# Antibody design against a bacterial non-heme iron oxygenase ferredoxin subunit

The target is the ferredoxin subunit of a bacterial non-heme iron oxygenase: MAMEKIAKLEDIPEGTMQHVEVGLEDVAIYHTSDGVYATSDVCTHASEQLSRGRLDGCIVACPKHGGKFDVRTGAAVAFPCVIPLQTFPVEIRDGMVYVDVD

The starting Fv, with its heavy chain (HC) and light chain (LC) each numbered sequentially: VH: EVQLVQSGAEVKKPGESLKISCKGSGYTFANSQISWVRQMPGKGLEWMGFIFVGVSDTNYAPSFQGQVTISADKSISTAYLQWSSLKASDTAMYYCARLTIRRRAIALDSWGQGTLVTVSS VL: DIQMTQSPSSLSASVGDRVTITCRASQSIDDRLAWYQQKPGKAPKLLIYAASSLQSGVPSRFSGSGSGTDFTLTISSLQPEDFATYYCQQLLTVPLTFGQGTKVEIK

Structure prediction before any mutation:
């Protein structure tokens, strides 16, 4: 319902991720070979920006303590991360990325 | 508005099974984590575990591991707490609560009204 | 497991008093600390998240401070409706443990 246009898809090359602010949310947009996903950009363990870490396929690694999440689901997949990330719905319309942070 | 509505009070005998429910509305339930919290009569709050509804992944506090089952049915926006064999020591108030991880915040931001479970012979 | 120790376990205060409740974590939890208010017969209500951020709709007389292991909840001018039990909770890692609670009674 509250989908917000936030970026051109072409500005986020495949295999990369981008930090955006959408309302009051810090959001990471991930362009993977499986699709485009969005989560909170804040690591649940260390409050670091995940978008400053590494993206390997659909797995993002937090830059501080090496914890990892699956960007498709938000699931924590490597210690010390245990609490999952908030995910946000994404749509691609006319080459633009839309995200619902509601 | 975000609401969590729990099933009604239960009076049970030791050895009986029980499944209580927590229905969420006003937000995308499938993207949420639901915690269960026990409060024994006159006592404090105890975190029992949570379910990450989107992938049905659960985490239990050690003292509750193997003692209860947390589950969810996202098609009806409902989380569950279940006992296969109740004990008198299970007599307590049980709350469900949504774990929020938004705006750099992690907290139990919305709570159900509670389900009183009384287990006595 | 991270243990959360609240003090005092109970206190009595008059309307208008400044009330301070402390919570100590057994290891650093950065700012991953929430405070809850529970009135008799009611579900807990979130007051403070991220140690110091006020939840929407919570009166400004409530404030939180601290990071690492030592945290405080302060009620700057106690009101009659603030009679309740207050809990802290760490949210760094599972189990997401609560403090044992602080009961605030009005003199």
């Amino acid at each position: 319902m509250a989908m917000e246009k936030i970026a051109k898809l072409e500005d986020i090359p495949e295999g990369t991720m981008q930090h955006v602010e959408v309302g009051l949310e810090d959001v990471a947009i991930y362009h993977t070979s499986d699709g485009v996903y969005a989560t909170s950009d804040v690591c649940t363990h260390a409050s670091e920006q995940l978008s400053r870490g590494r993206l390997d396929g659909c797995i993002v690694a937090c830059p501080k303590h090496g914890g990892k999440f699956d960007v498709r689901t938000g699931a924590a997949v490597a210690f010390p991360c245990v609490i999952p990330l908030q995910t946000f719905p994404v749509e691609i319309r006319d080459g633009m990325v839309y995200v619902d942070v509601d | 508005e975000v609401q969590l509505v729990q099933s009604g009070a239960e009076v049970k005998k030791p050895g009986e099974s029980l499944k209580i429910s927590c229905k969420g509305s006003g937000y995308t339930f499938a993207n949420s984590q639901i915690s269960w919290v026990r409060q024994m009569p006159g006592k404090g709050l105890e975190w029992m575990g949570f379910i990450f509804v989107g992938v049905s992944d659960t985490n239990y506090a050690p003292s509750f591991q193997g003692q209860v089952t947390i589950s969810a049915d996202k098609s009806i926006s409902t989380a569950y707490l279940q006992w296969s064999s109740l004990k008198a020591s299970d007599t307590a108030m049980y709350y469900c609560a949504r774990l929020t991880i938004r705006r750099r915040a992690i907290a139990l931001d919305s709570w159900g009204q509670g389900t009183l479970v009384t287990v006595s012979s | 497991d991270i243990q959360m120790t609240q003090s005092p376990s109970s206190l009595s205060a008059s309307v208008g008093d400044r009330v301070t409740i402390t919570c100590r974590a057994s290891q650093s939890i950065d700012d991953r600390l929430a405070w809850y208010q529970q009135k008799p017969g009611k579900a807990p209500k979130l007051l403070i998240y991220a140690a110091s951020s006020l939840q929407s709709g919570v009166p400004s007389r409530f404030s939180g401070s601290g990071s690492g292991t030592d945290f405080t909840l302060t009620i700057s001018s106690l009101q009659p409706e603030d009679f309740a039990t207050y809990y802290c909770q760490q949210l760094l890692t599972v189990p997401l443990t609560f403090g044992q609670g602080t009961k605030v009674e009005i003199k």

All structures and outcomes here are computed by a prediction model rather than measured, so real binding may differ.

## Round 1: HC N31L + HC L99T

With HC N31L + HC L99T, computed binding goes down. HC N31 in CDR-H1 only grazes target Q86 and T87, and HC L99 in CDR-H3 only grazes target I83. The swaps put a hydrophobe beside polar residues and a smaller, polar group beside a hydrophobe, so either could be a mismatch. The model cannot place the variant reliably, and the starting design remains the current lead.

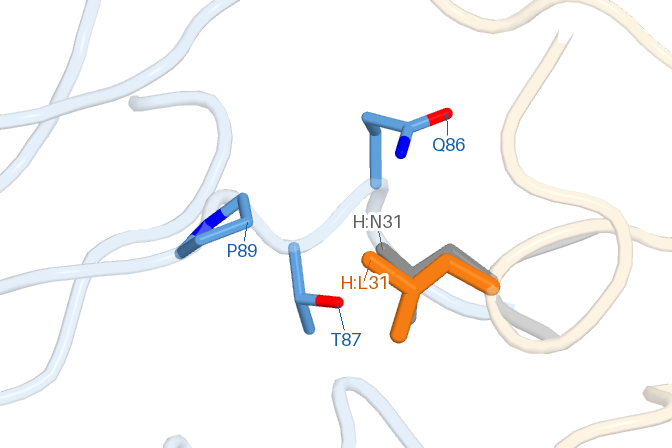
HC N31L near target Q86, T87 and P89, with the variant laid onto the earlier design's pose, the old side chain in gray, the new one in orange and target residues in blue. These views use one predicted model apiece and draw its polar contacts as dashes; only those that persist from model to model count as bonds in the text.

## Round 2: HC G54K + LC L91V

HC G54K + LC L91V is predicted to boost binding greatly. Glycine at HC 54, in CDR-H2, has no consistent contact, whereas lysine lies against target T73 and hydrogen bonds to target T87. Its long aliphatic stem and terminal amine suit the two jobs well. LC 91, in CDR-L3, just brushes target I83 as either leucine or valine. The new contacts point toward the lysine, though the swaps are not tested apart. Both enter the current lead.

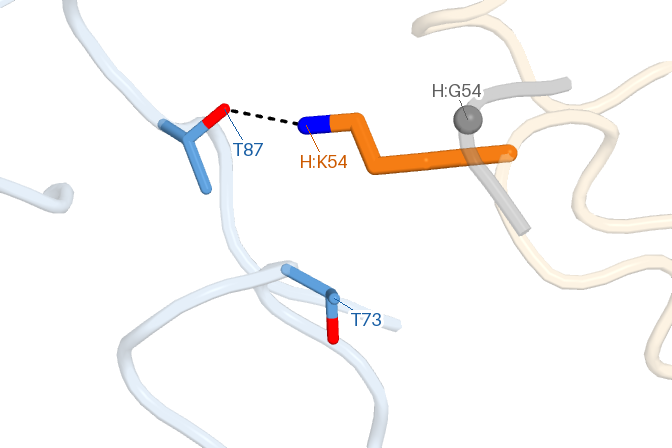
HC G54K with target T73 and T87.

## Round 3: HC F50L + HC R102K

The model finds HC F50L + HC R102K far less likely to bind. In the current lead, HC F50 in CDR-H2 rests on target I83. HC R102 in CDR-H3 forms a salt bridge with target E25, packs against Q86 and hydrogen bonds to the backbone of V101 and D102. Leucine offers less surface than the ring, and lysine keeps the charge without the guanidinium's spread of donors. Either loss could matter, but no dependable pose emerges to show which. Neither swap is kept.

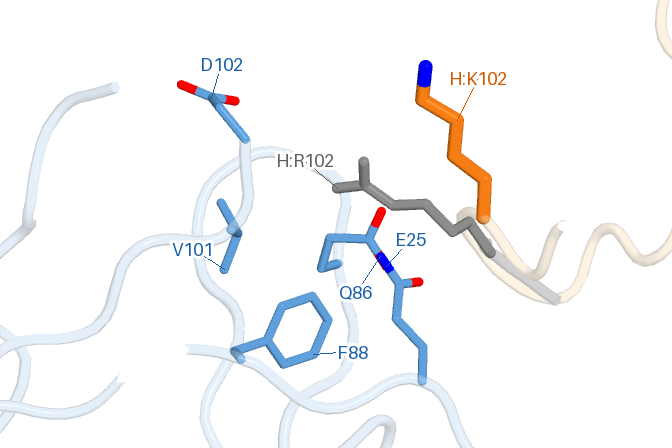
HC R102K with target E25, Q86, F88, V101 and D102.

## Round 4: HC R103I + LC R32K

Computed binding falls sharply for HC R103I + LC R32K. HC R103 in CDR-H3 lies along target L24 and E25. LC R32 in CDR-L1 packs on target T44 and hydrogen bonds to S47 and the backbone of C43 and T44. A single lysine amine would struggle to reproduce that network, and a branched isoleucine may lack the reach of HC R103. With the variant's placement uncertain, these remain inferences. The current lead stands.

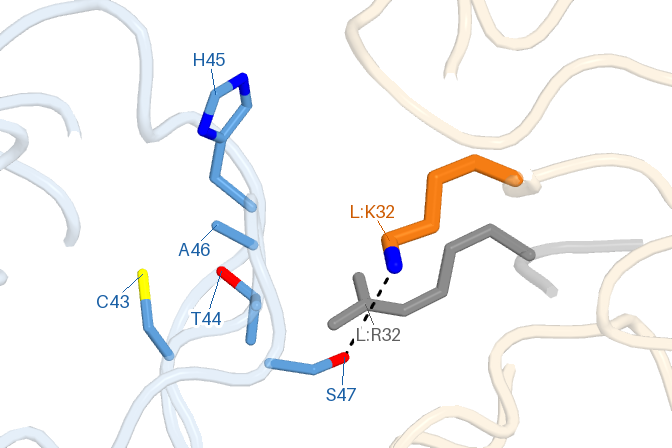
LC R32K with target C43, T44, H45, A46 and S47.

## Round 5: HC V55E

On its own, HC V55E is expected to hurt. Valine at this CDR-H2 position sits against target T73, and so does glutamate. The carboxylate gains no salt bridge or hydrogen bond, so it probably pays to shed water and gets nothing back. Valine stays.

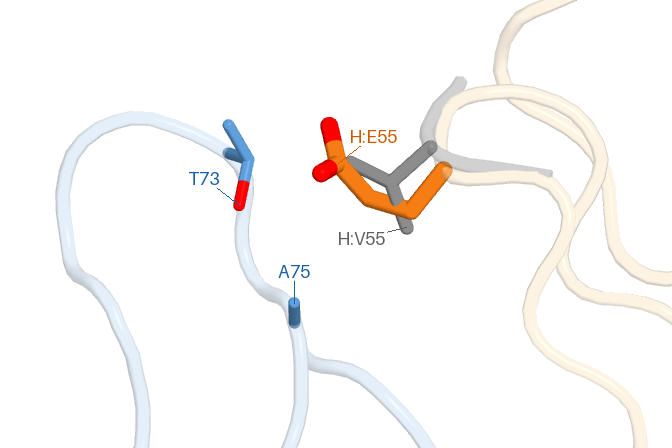
HC V55E with target T73 and A75.

## Round 6: HC R103E + LC D30W

HC R103E + LC D30W is inferior by the score. Where HC R103 packs on target L24 and E25, glutamate keeps only the E25 contact and brings two negative charges together. In CDR-L1, LC D30 has no stable partner, while tryptophan reaches target H45. Repulsion plausibly outweighs any benefit from that packing, although the tryptophan could carry its own cost. Both swaps are dropped.

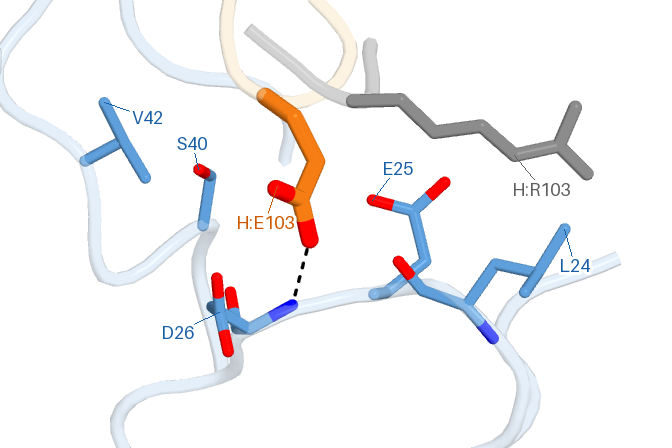
HC R103E with target L24, E25, D26, S40 and V42.

## Round 7: HC K54I + HC I101Y

For HC K54I + HC I101Y, the model predicts a large loss of binding. Isoleucine cannot make the hydrogen bond that HC K54 donates to target T87. HC I101 in CDR-H3 fits against target L85 and Q86, where a tyrosine ring may be too bulky. The model settles on no clear arrangement, so crowding is only a guess. The current lead is unchanged.

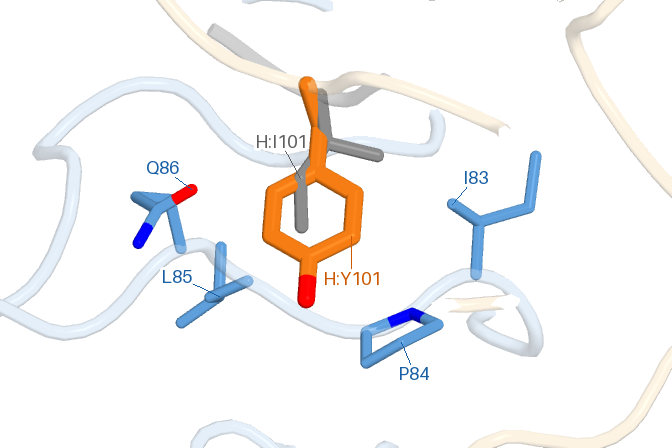
HC I101Y with target I83, P84, L85 and Q86.

## Round 8: HC F52S + LC R32D

HC F52S + LC R32D is expected to hurt badly. HC F52 in CDR-H2 covers target A75 and P84, a nonpolar patch that serine is too small to fill. Aspartate at LC 32 replaces arginine's donors with acceptors, a poor match for the backbone carbonyls of target C43 and T44. Both changes look costly, and the variant has no trustworthy pose. It is set aside.

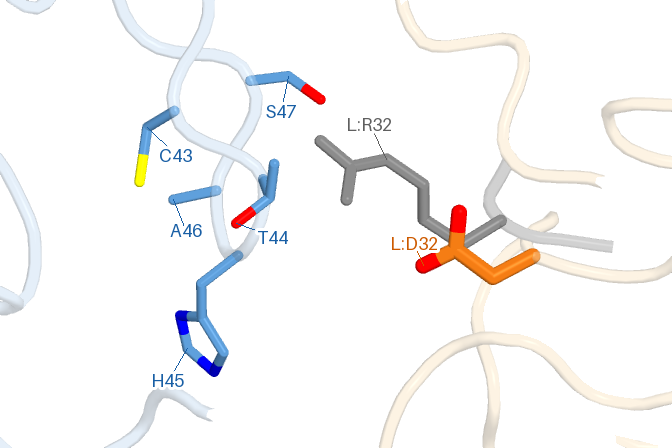
LC R32D with target C43, T44, H45, A46 and S47.

## Round 9: HC Q33I

With HC Q33I alone, the design is more likely to bind, by the model. This CDR-H1 position packs on target P84 before and after. The partner is the same, so the gain probably comes from a better chemical match: isoleucine presents hydrocarbon to the proline ring and avoids burying a polar amide. HC I33 joins the current lead.

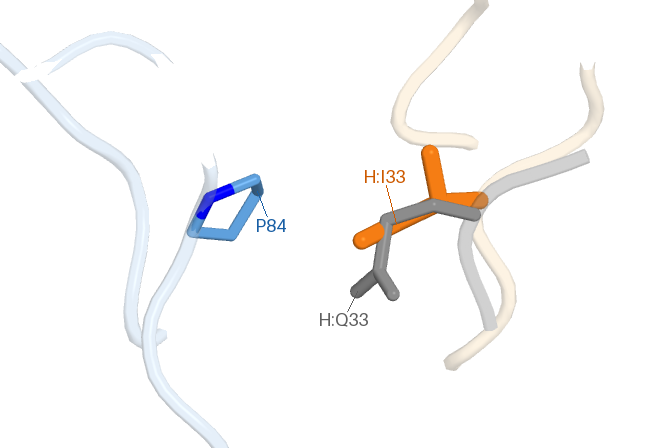
HC Q33I with target P84.

## Round 10: HC F52L + HC R104S

HC F52L + HC R104S is predicted to diminish binding. Leucine retains the contacts of HC F52 with target A75 and P84, and HC F50 now touches P84 too. In CDR-H3, serine at HC 104 still meets target V42, as arginine does. No partner is lost, so the contacts do not explain the drop, though both side chains are smaller and may pack less fully. The pair is not carried forward.

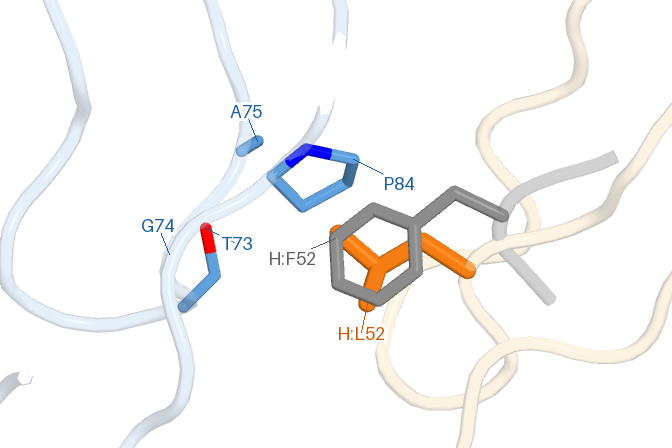
HC F52L with target T73, G74, A75 and P84.

## Round 11: HC F52M + LC L92S

By the score, HC F52M + LC L92S is far inferior. Methionine still reaches target A75 and P84, but nearby HC K54 loses its packing on target T73. In CDR-L3, LC L92 rests on target H45, whereas serine only skims T44 and H45. A flexible chain in place of a rigid ring, together with thinner cover of the histidine, may loosen the interface in two places. The current lead holds.

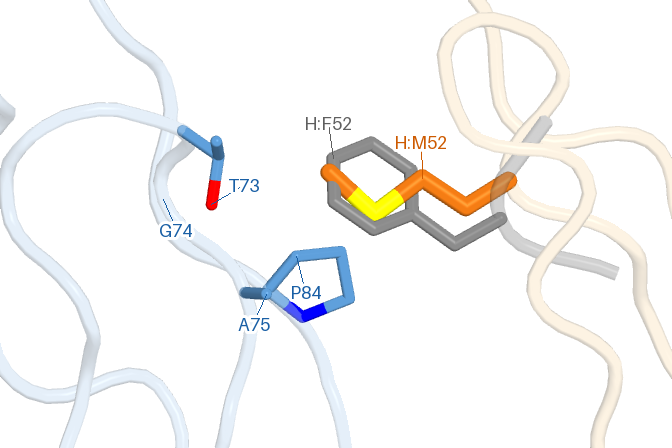
HC F52M with target T73, G74, A75 and P84.

## Round 12: HC F52K + LC V91G

Computed binding goes down steeply with HC F52K + LC V91G. Lysine brings a charge to the nonpolar patch at target A75 and P84. Glycine removes the slight contact of LC V91 with target I83 and may make CDR-L3 floppier. The model cannot dock this variant convincingly, which leaves both explanations open. Neither swap is retained.

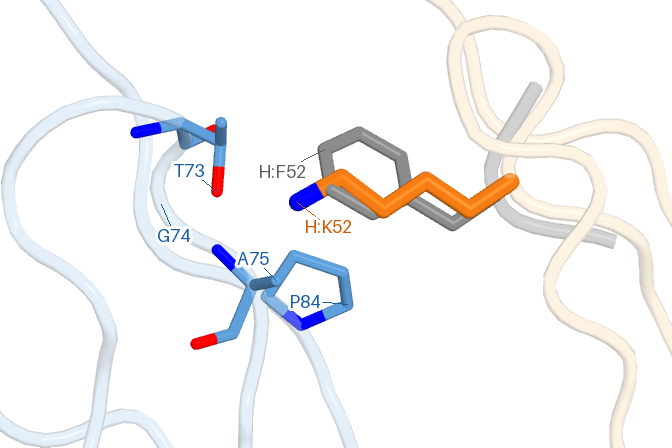
HC F52K near target T73, G74, A75 and P84, with the variant laid onto the earlier design's pose.

## Round 13: HC R103Q + LC L92R

HC R103Q + LC L92R leaves predicted binding about the same. In the current lead, HC R103 makes a salt bridge with target E25 and hydrogen bonds to it through its own backbone; glutamine merely packs there. Arginine at LC 92 preserves leucine's contact with target H45 and adds a hydrogen bond to the H45 backbone. A loss and a gain may cancel, or both may be small. The current lead stays as it is.

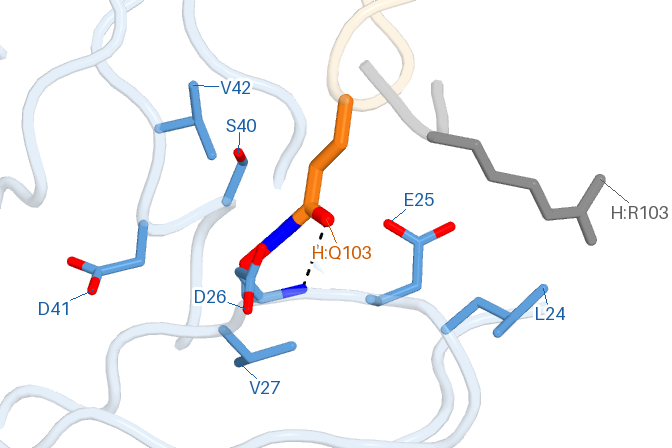
HC R103Q with target L24, E25, D26, V27, S40, D41 and V42.

## Round 14: HC I101T + HC R103Y

HC I101T + HC R103Y is expected to help. HC I101 packs on target L85 and Q86, while threonine instead touches T44 and hydrogen bonds to the Q86 backbone. Tyrosine at HC 103 gives up the salt bridge with target E25, but keeps the backbone hydrogen bond and lays its side chain against L24 and E25. HC L99 also settles onto target I83. A small polar residue seems to suit the exposed backbone, and a ring the L24 surface, but their shares cannot be separated. Both pass into the current lead.

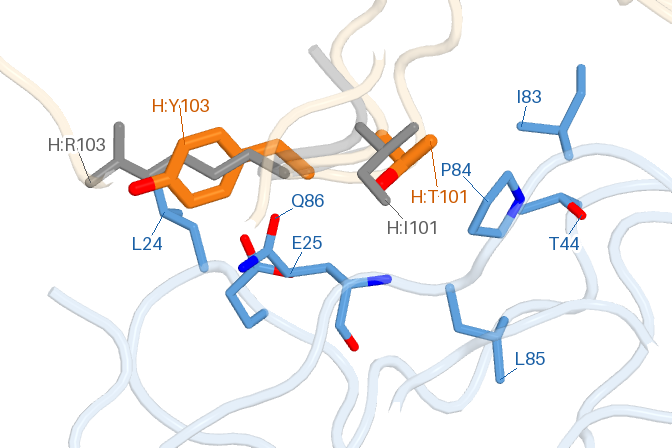
HC I101T + HC R103Y with target L24, E25, T44, I83, P84, L85 and Q86.

## Round 15: HC K54S + HC R104H

The model rates HC K54S + HC R104H less likely to bind. Serine at HC 54 hardly reaches target T73 and loses the lysine's hydrogen bond to T87. Histidine at HC 104 stays on target V42 but reduces the salt bridge with D26 to a hydrogen bond. HC L99 also slips off target I83. Both positions appear to benefit from long, charged side chains, which the current lead keeps.

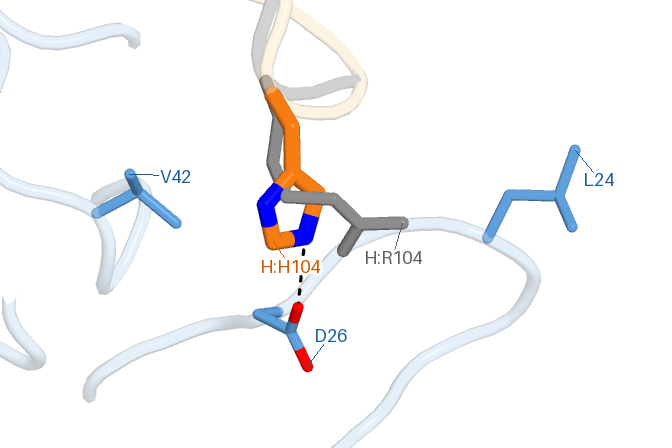
HC R104H with target L24, D26 and V42.

## Round 16: HC R102K + HC R104Y

Computed binding declines with HC R102K + HC R104Y. Lysine at HC 102 retains the packing on target Q86, but loses both the E25 salt bridge and the hydrogen bond to the V101 backbone, so charge alone seems insufficient. Tyrosine at HC 104 covers target V42 without pairing with D26, and HC L99 again leaves target I83. Both target acids lose their salt bridges, a likely cause of the decline. The arginines stay.

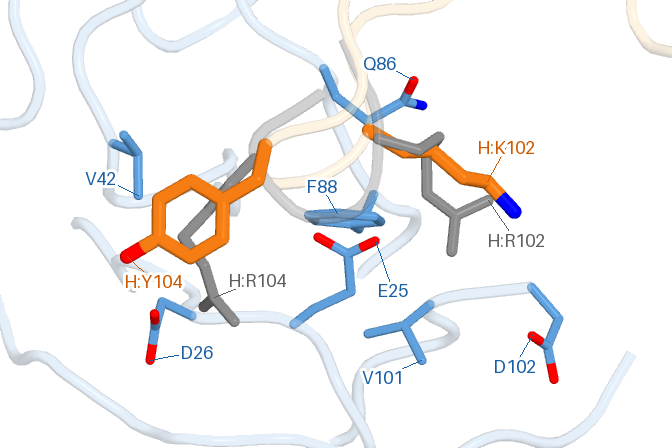
HC R102K + HC R104Y with target E25, D26, V42, Q86, F88, V101 and D102.

## Round 17: HC R102L

The single swap HC R102L is predicted to diminish binding. Leucine packs on target Q86 and F88, and HC T101 picks up a hydrogen bond to Q86. However, arginine's links to target E25 and the V101 backbone disappear, as does the contact of HC L99 with target I83. This isolates the value of HC R102 and suggests that extra nonpolar packing cannot replace its polar network. The swap is not adopted.

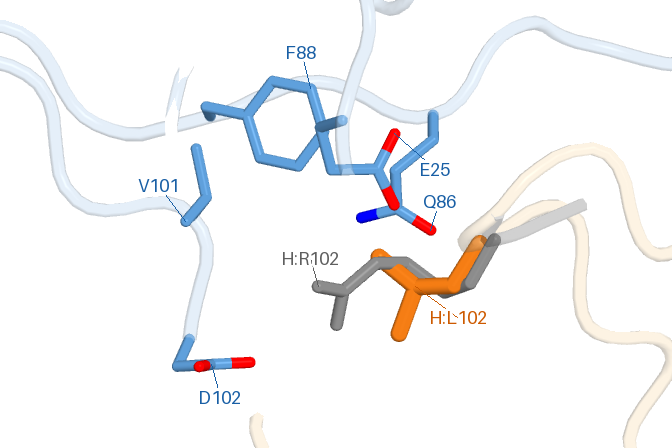
HC R102L with target E25, Q86, F88, V101 and D102.

## What the target wants from a binder

The best design overall comes from round 14 and carries HC Q33I + HC G54K + HC I101T + HC R103Y + LC L91V. It is far more likely to bind than the start, by the model, and its interface is predicted with confidence.

Its sequence: VH: EVQLVQSGAEVKKPGESLKISCKGSGYTFANSIISWVRQMPGKGLEWMGFIFVKVSDTNYAPSFQGQVTISADKSISTAYLQWSSLKASDTAMYYCARLTTRYRAIALDSWGQGTLVTVSS VL: DIQMTQSPSSLSASVGDRVTITCRASQSIDDRLAWYQQKPGKAPKLLIYAASSLQSGVPSRFSGSGSGTDFTLTISSLQPEDFATYYCQQVLTVPLTFGQGTKVEIK

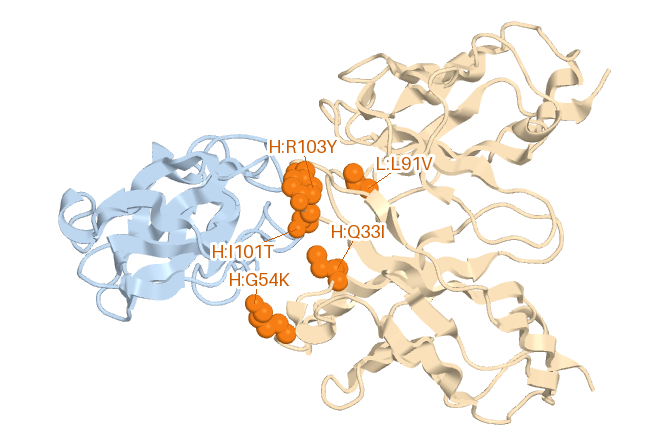
The whole final complex, with the target in pale blue, the binder in pale orange and the side chains that differ from the start as orange spheres.

The predictions favor nonpolar cover over target A75 and the stretch from V82 to P84, supplied by HC I33, F50, F52 and L99 and by LC V94. The isoleucine's advantage over glutamine is shown by a single swap. Every replacement of HC F52 fares worse, though always alongside another change. Nearby, the model prefers lysine at HC 54 to span target T73 and T87, and valine over glutamate at HC 55.

Along the acidic strand, the predictions favor arginine at HC 102 for target E25 and the V101 backbone, and, less directly, at HC 104 for target D26. HC 103 need not be positive: tyrosine against target L24 and E25 does well when paired with a small hydrogen-bonding threonine at HC 101. At the target loop from C43 to S47, the favored arrangement has LC R32 donating hydrogen bonds, HC I106 against T44, and a side chain at LC 92 long enough to cover H45.

The computed results argue against acids beside target E25 or T73, small or charged residues over P84, shortening HC 54, and treating lysine as a substitute for an arginine that holds several partners. Most of these warnings come from paired swaps, so they are less certain than the preferences at HC 33, 55 and 102.